User: Which surface does the minibinder cover on this target, a DUF488 domain-containing protein from Chloroflexota?

Target: MALDRKRRRIVTRPAEEIDFYTVGYQGRDIVSFVASLTQARVETLLDIRFTPVSMYKPAFSRKNLETALSAAGIDYLHMPDLGVPSEVRKQAAQSGRRSDIWAWYDEYVVSRFAEGNLDWFFNSANHPIAMMCVERDPRDCHRHLLADALSRHGLISRDI

Starting binder: QLSFAEIIEIGAEEIKKEVPDLQPEFAKDLLQNAFEESDSGKSKEEIQKDVISFLKKEAKKAKQ

The two are predicted to dock like this:
Amino acid sequence: MALDRKRRRIVTRPAEEIDFYTVGYQGRDIVSFVASLTQARVETLLDIRFTPVSMYKPAFSRKNLETALSAAGIDYLHMPDLGVPSEVRKQAAQSGRRSDIWAWYDEYVVSRFAEGNLDWFFNSANHPIAMMCVERDPRDCHRHLLADALSRHGLISRDI
Amino acid sequence: QLSFAEIIEIGAEEIKKEVPDLQPEFAKDLLQNAFEESDSGKSKEEIQKDVISFLKKEAKKAKQ
Repeated sequence: MALDRKRRRIVTRPAEEIDFYTVGYQGRDIVSFVASLTQARVETLLDIRFTPVSMYKPAFSRKNLETALSAAGIDYLHMPDLGVPSEVRKQAAQSGRRSDIWAWYDEYVVSRFAEGNLDWFFNSANHPIAMMCVERDPRDCHRHLLADALSRHGLISRDI
Repeated sequence: QLSFAEIIEIGAEEIKKEVPDLQPEFAKDLLQNAFEESDSGKSKEEIQKDVISFLKKEAKKAKQ
């Protein structure tokens, strides 16, 4: 798919054509996780966790995950700048307001996608990408805000 | 009863006693991630011990 230059001049696409994916690993083992990416023909997993370590699911920590993806022909890229720092998550947990995370993310991360072309983002990886964080439900994770920001540029996504 | 933030700070202090060269912010990150990913059956003390055990194993690997 010839993505970046055509995407700068947003065109109407059929509703079932998917430009990128989002995914969470909660409740999944590594074999089924990688299989779902292969079935969707994902070329790059974009890890948007601030700290890409899972002690209780070590297959999803950066090095192990990258190795499993490479064996399936899927590239791995970690973009911690698209994550939520632990201090932000801690403060929201203390206040009891998850919306504080969303407000922070809109101000400091989503704002980078508000205008202009997105070549800086899309040229970093082979497409289609899947943006990954932890939570099963994308609405519980910052990935939904990033997907919404990209959708304002006419891109269509699916959570897998 | 301790707040979540107080639990993280106390846990990071305990980790520093066991792994003194670790950056405090990284210890807090690991604790935060571990608390978020642990099942509901683990106490805060069990999670702290898990993080310390993990870090000691990683330190041994780095010396090999």

Expert: It covers a loop including the target's Thr51, Val53, Ser54, Met55 and Tyr56, a helix carrying Ser86, Arg89, Lys90 and Gln94, and neighboring loops around Tyr25 and Val134. All structures and changes in binding here come from computation, not measurement. Each mutant is compared with the reference, the best design so far, which is initially the starting binder.

User: What does Phe54→Asp do? In the binder's third helix, Phe54 rests against the target's Val53 and Met55.

Expert: The mutant ranks far worse, and the prediction cannot place it reliably on the target. Aspartate probably removes the cover from a hydrophobic patch and puts a charge where it has no partner.

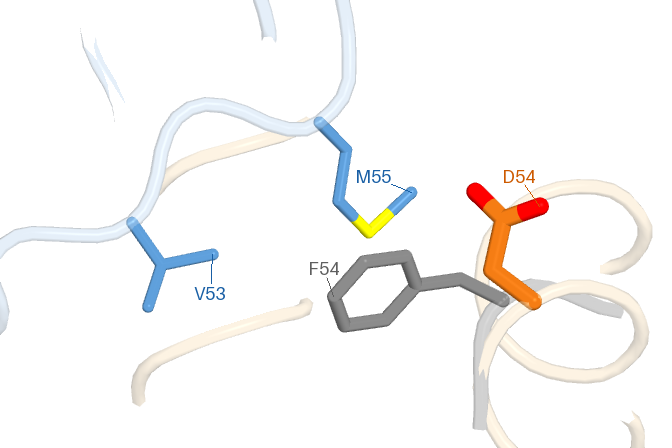
Phe54→Asp laid onto the reference pose near the target's Val53 and Met55, with the old side chain gray, the new one orange and target residues blue. Dashes in these pictures mark polar contacts in a single prediction; only those that persist from model to model count as bonds in the text.

User: In the same helix, the binder's Val51 touches the target's Met55. What about Val51→Met?

Expert: It ranks about level, so the reference stays. Methionine still meets Met55, while the binder's Gln32 loses touch with the target's Ser86. Either nonpolar side chain seems adequate here.

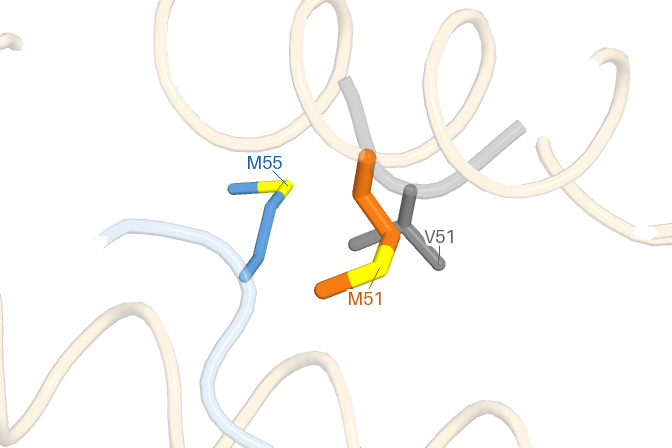
Val51→Met beside the target's Met55.

User: And Ala5→Glu with Lys42→Tyr? The binder's Ala5, in the first helix, contacts the target's Lys90 and Gln94, and Lys42, in a loop, lies against the target's Tyr56.

Expert: Together they are expected to hurt, and the binding arrangement becomes uncertain. Glutamate may crowd a close approach, or tyrosine may fit the loop poorly, but the effects cannot be separated.

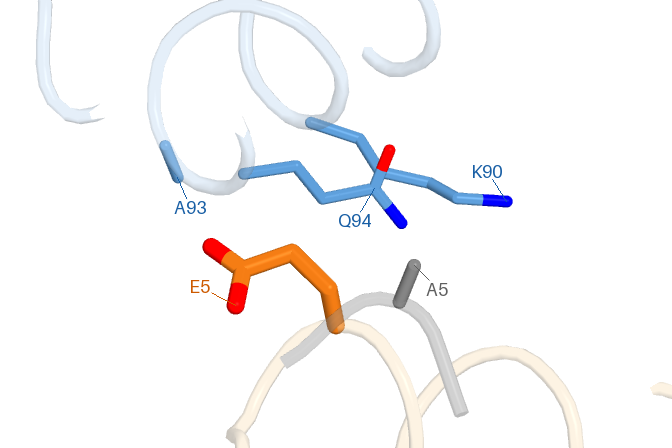
Ala5→Glu near the target's Lys90, Ala93 and Gln94.

User: Glu36, in the binder's second helix, lies along the target's Arg89 and forms a salt bridge with it. How does Glu36→Asp fare?

Expert: It ranks worse. Aspartate keeps the salt bridge but loses the close packing against Arg89. The binder's Gln32 and Ser38 also part from the target's Ser86 and Tyr56, respectively. The shorter reach probably matters, since the charge is unchanged.

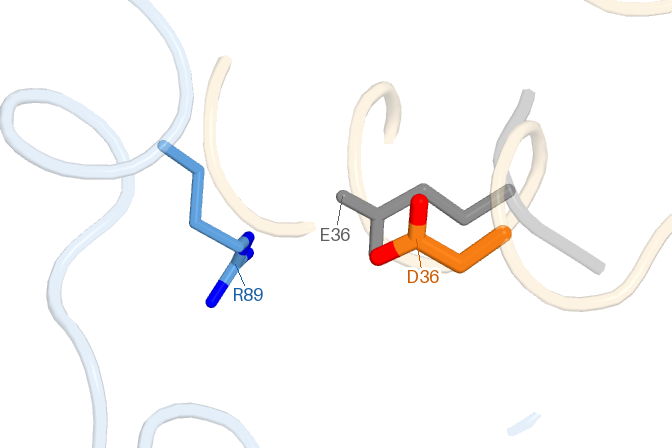
Glu36→Asp beside the target's Arg89.

User: What about Asp29→Glu with Asn33→Glu, in that same helix? Asp29 hydrogen bonds to the target's Thr51 and Ser86. Asn33 bonds to the target's Arg89 and to the backbone of its Thr51 and Val53.

Expert: This pair is expected to hurt greatly, and no dependable bound structure emerges. Both side chains grow longer, which may misalign the hydrogen bonds, and glutamate lacks asparagine's ability to donate one to a backbone carbonyl. Either mutation could be responsible.

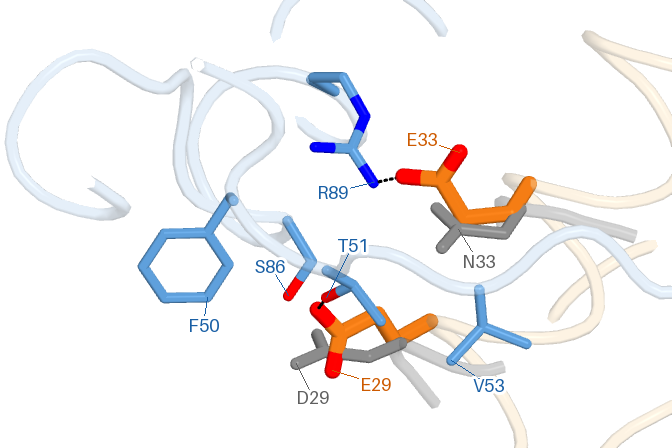
Asp29→Glu and Asn33→Glu among the target's Thr51, Val53, Ser86 and Arg89.

User: The binder's Leu30, also in the second helix, nestles against the target's Val53. What happens with Leu30→Phe?

Expert: The mutant ranks worse, with its position on the target in doubt. Phenylalanine is hydrophobic too, but its rigid ring may not fit the space that leucine fills.

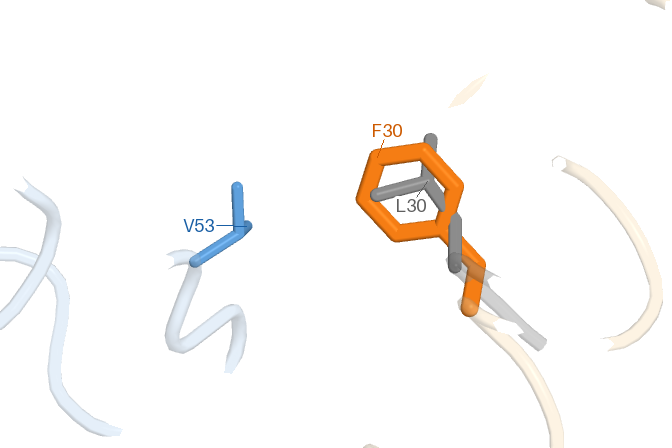
Leu30→Phe next to the target's Val53.

User: And Leu30→Tyr, at that same contact with the target's Val53?

Expert: Tyrosine is also expected to hurt, again without a trustworthy placement. It plausibly shares the ring's shape problem, and brings a hydroxyl toward a nonpolar neighbor.

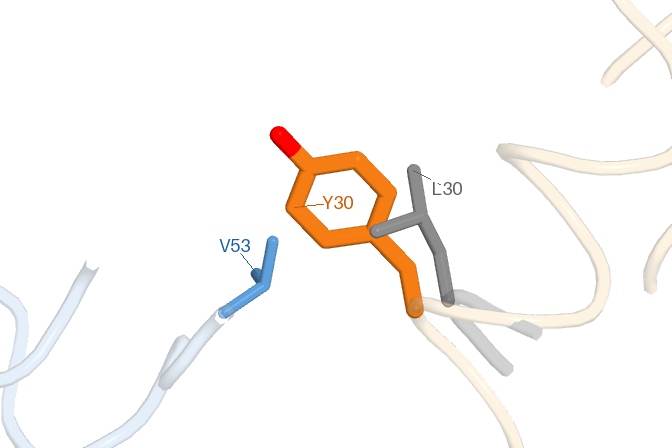
Leu30→Tyr next to the target's Val53.

User: What if Leu30→Ser puts a small side chain opposite the target's Val53?

Expert: That ranks worse as well, and the complex is unresolved. Serine probably leaves a gap. With both larger and smaller replacements falling behind, the position appears to need a hydrophobic side chain of about leucine's size and shape.

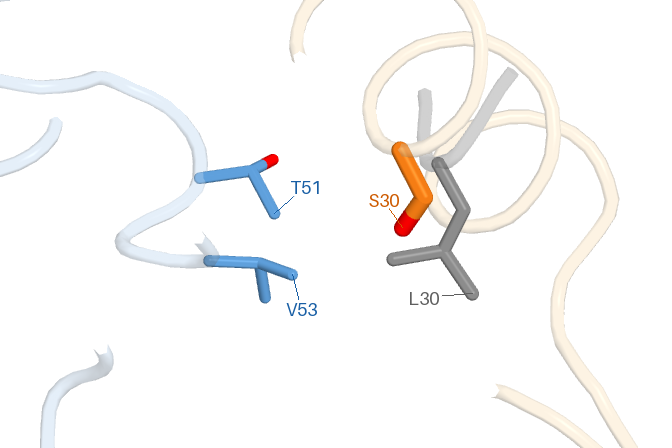
Leu30→Ser near the target's Thr51 and Val53.

User: Further along the helix, the binder's Glu37 hydrogen bonds to the target's Tyr25 and Ser54 and touches its Val134. What does Glu37→Phe do?

Expert: It is expected to hurt. The ring sits against the target's Val134 and Glu135 but cannot make glutamate's hydrogen bonds. The binder's Asn33 also loses its bonds to the target's backbone, and Asp29 shifts its packing from the target's Thr51 to Ser86. The new nonpolar contact apparently cannot replace that polar network.

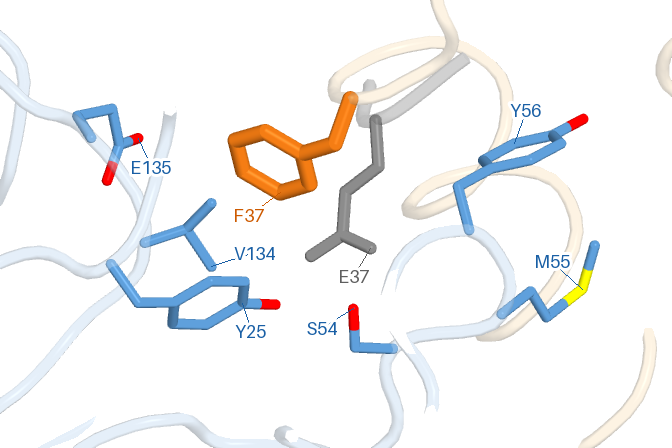
Glu37→Phe among the target's Tyr25, Ser54, Val134 and Glu135.

User: In the following loop, the binder's Ser38 touches the target's Tyr56. How about Ser38→Leu?

Expert: Leucine ranks worse. It keeps the Tyr56 contact, joined by the binder's Ala34. However, the binder's Gln32 and Glu37 lose contact with the target's Ser86 and Val134, respectively, and its Glu25 comes near the like charge of the target's Glu87. The added bulk may nudge the whole binder into a poorer position.

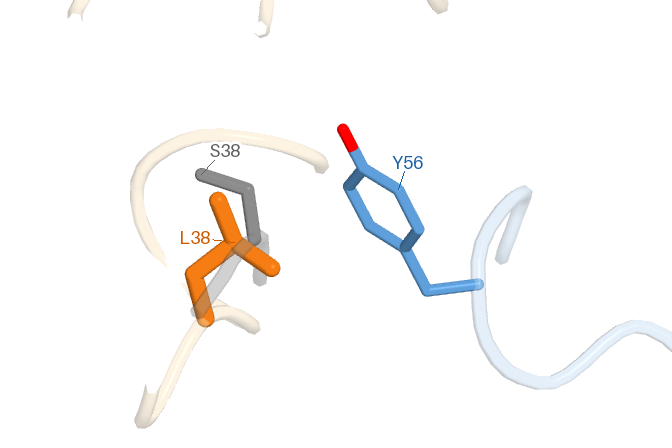
Ser38→Leu beside the target's Tyr56.

User: What about Ile8→Trp with Asn33→Phe? Ile8, in the binder's first helix, leans on the target's Lys90, and Asn33 makes those bonds to the target's loop backbone and Arg89.

Expert: The mutant ranks much worse and has no convincing placement. Phenylalanine cannot supply asparagine's hydrogen bonds, and tryptophan may be too bulky. Both mutants that replace Asn33 fare very poorly, which suggests it matters, though each carries another mutation.

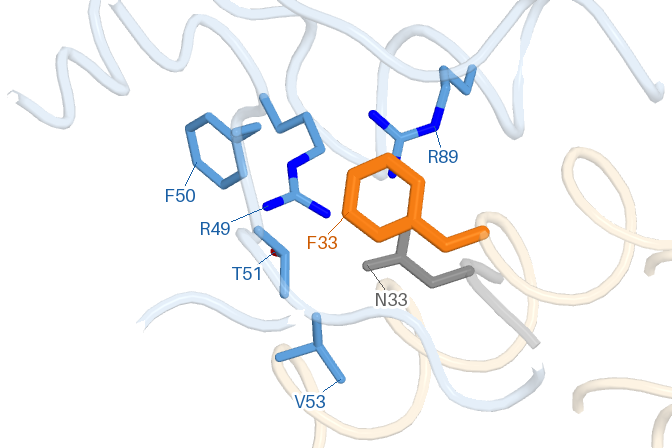
Asn33→Phe near the target's Thr51, Val53 and Arg89.

User: Back at the binder's Glu36, with its salt bridge to the target's Arg89, what does Glu36→Gln do?

Expert: It is expected to help, and this mutant becomes the reference. Glutamine gives up the salt bridge, touches the target's Val134 and hydrogen bonds to its Glu135. The binder's Asp29 also settles against the target's Ser86. The amide keeps the reach that aspartate lacks and can donate a bond to an acid that glutamate would repel, which probably explains the gain.

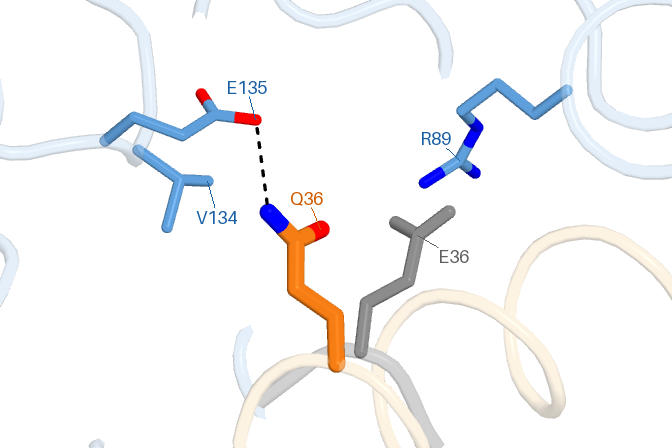
Glu36→Gln among the target's Arg89, Val134 and Glu135.

User: The binder's Asp39 sits in the loop after the second helix, with no consistent target contact. What about Asp39→Pro?

Expert: Proline ranks better and joins Gln36 in the reference. Its ring lies against the target's Tyr56. Proline often pairs well with aromatic rings, and its restricted backbone may also hold the loop in a useful shape.

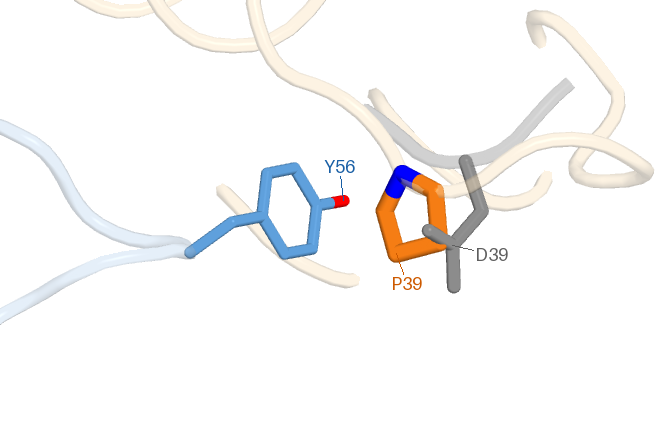
Asp39→Pro beside the target's Tyr56.

User: And Lys28→Glu with Gln48→Gly? Lys28, in the binder's second helix, is close to the like charge of the target's Lys90. Gln48, in the third, makes no lasting target contact.

Expert: Little change is expected, and neither is kept. Glu28 meets Lys90 in a salt bridge but also approaches the target's acidic Glu87, while Gly48 stays clear of the target. The binder's Asp29 loses a bond to the backbone of the target's Ser86, and Lys42 leaves the target's Tyr56. Gains and losses may cancel.

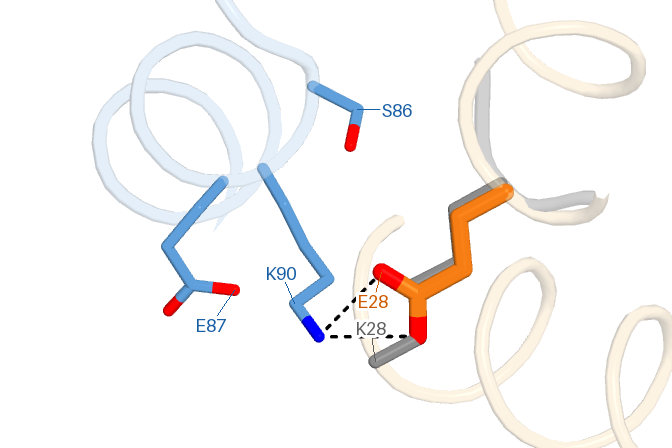
Lys28→Glu near the target's Ser86, Glu87 and Lys90.

User: The binder's Pro39 now rests on the target's Tyr56. How does Pro39→Val compare?

Expert: It is expected to hurt badly, leaving no reliable model of the complex. Valine is nonpolar and similar in size, so proline's advantage over both valine and aspartate probably comes from its ring shape or backbone constraint.

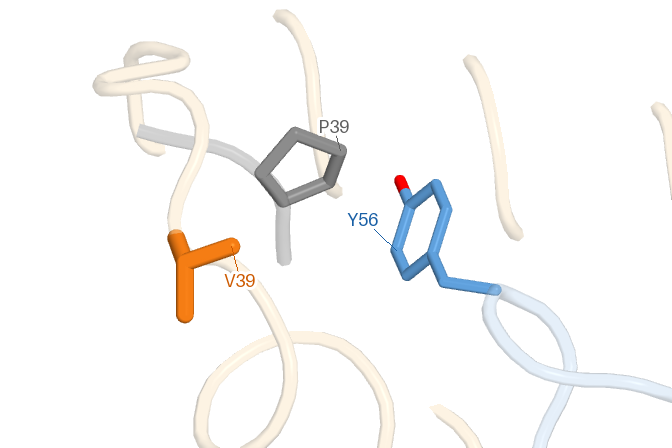
Pro39→Val laid onto the reference pose near the target's Tyr56.

User: In the current reference, the binder's Ala5 touches the target's Gln94. What does Ala5→Gly do?

Expert: The ranking is essentially unchanged, so alanine stays. Glycine only grazes the target's Lys90 and Gln94, suggesting that alanine's methyl group contributes little.

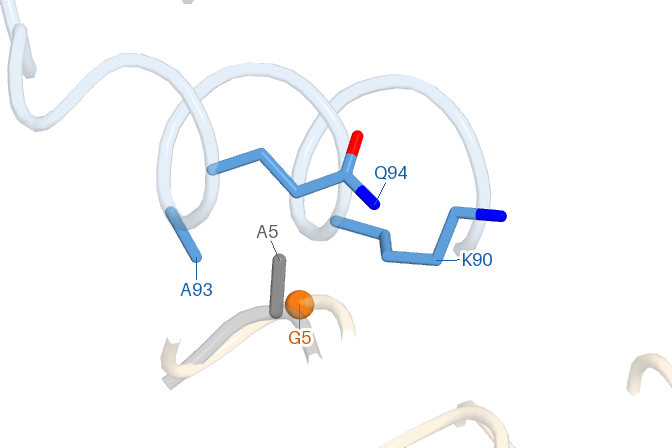
Ala5→Gly near the target's Lys90, Ala93 and Gln94.

User: What about Glu9→Asp with Gln32→Phe? Glu9, in the binder's first helix, lies against the target's Lys90 in a salt bridge. Gln32, in the second, touches the target's Arg89 and hydrogen bonds to the backbone of its Lys90.

Expert: The pair ranks better, and both enter the reference. Asp9 retains the salt bridge with less packing, while Phe32 trades the hydrogen bond for contact with Arg89 and Lys90. An aromatic ring can suit those long, positively charged side chains, but neither mutation is tested alone, so the credit belongs to the pair.

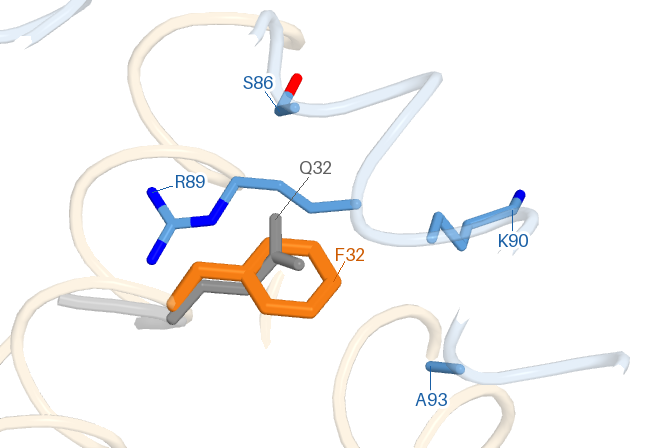
Gln32→Phe among the target's Ser86, Arg89, Lys90 and Ala93.

User: The binder's Lys28 still sits near the target's Lys90. What does Lys28→Glu do on its own?

Expert: It ranks about the same and is not carried forward. Glutamate forms a salt bridge with Lys90 and a hydrogen bond to the target's Ser86. These contacts look favorable and do not explain the lack of gain.

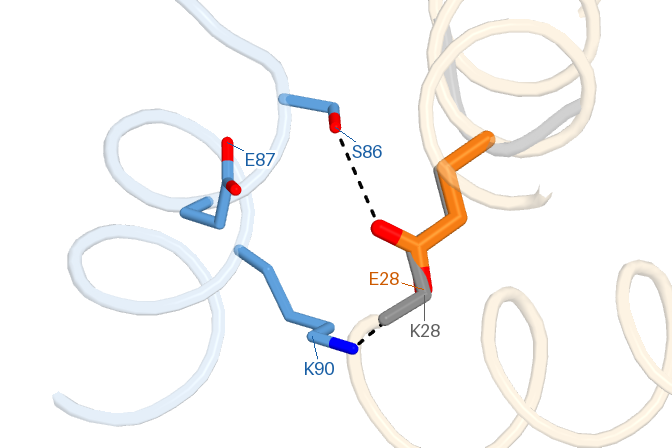
Lys28→Glu near the target's Ser86, Glu87 and Lys90.

User: Which design is best overall?

Expert: The one carrying Glu9→Asp, Gln32→Phe, Glu36→Gln and Asp39→Pro. It ranks far better than the start, with a confidently predicted interface.

Final binder: QLSFAEIIDIGAEEIKKEVPDLQPEFAKDLLFNAFQESPSGKSKEEIQKDVISFLKKEAKKAKQ

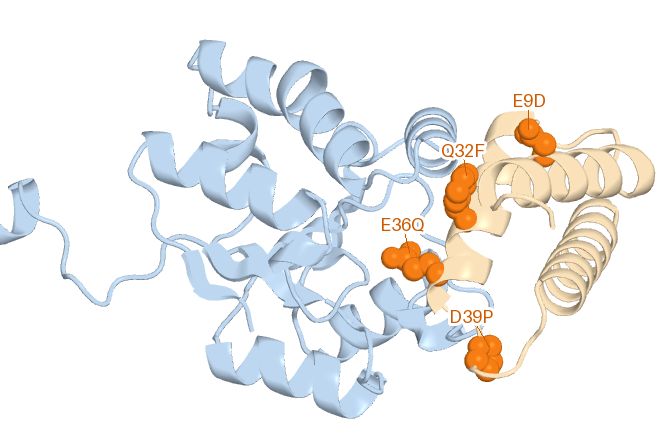
The final complex, with the target pale blue, the binder pale orange and the side chains that differ from the start as orange spheres.

User: So what does this target want from a binder?

Expert: The predictions favor well-fitted hydrophobic cover for the target's loop: the binder's Leu30 against Val53, Phe54 against Val53 and Met55, and valine or methionine at position 51 against Met55. Beside the target's Tyr56, they prefer a small serine at binder position 38 and proline at 39.

They also favor keeping the hydrogen bonds of the binder's second helix, from Glu37 to the target's Tyr25 and Ser54, and probably from Asp29 and Asn33, which are only changed in double mutants. Binder position 36 does best with glutamine, whose neutral amide bonds to both the target's Arg89 and Glu135 in the final model. Along the target's helix, the binder's Phe32 and Asp9 are favored as a pair.

The changes to avoid, by these predictions, are aspartate at binder position 54 or 36, aromatic rings or serine at 30, phenylalanine at 37, leucine at 38 and valine at 39. An extra salt bridge to the target's Lys90 brings no clear predicted benefit, so shape and hydrogen-bond geometry look like better guides here than charge pairing alone.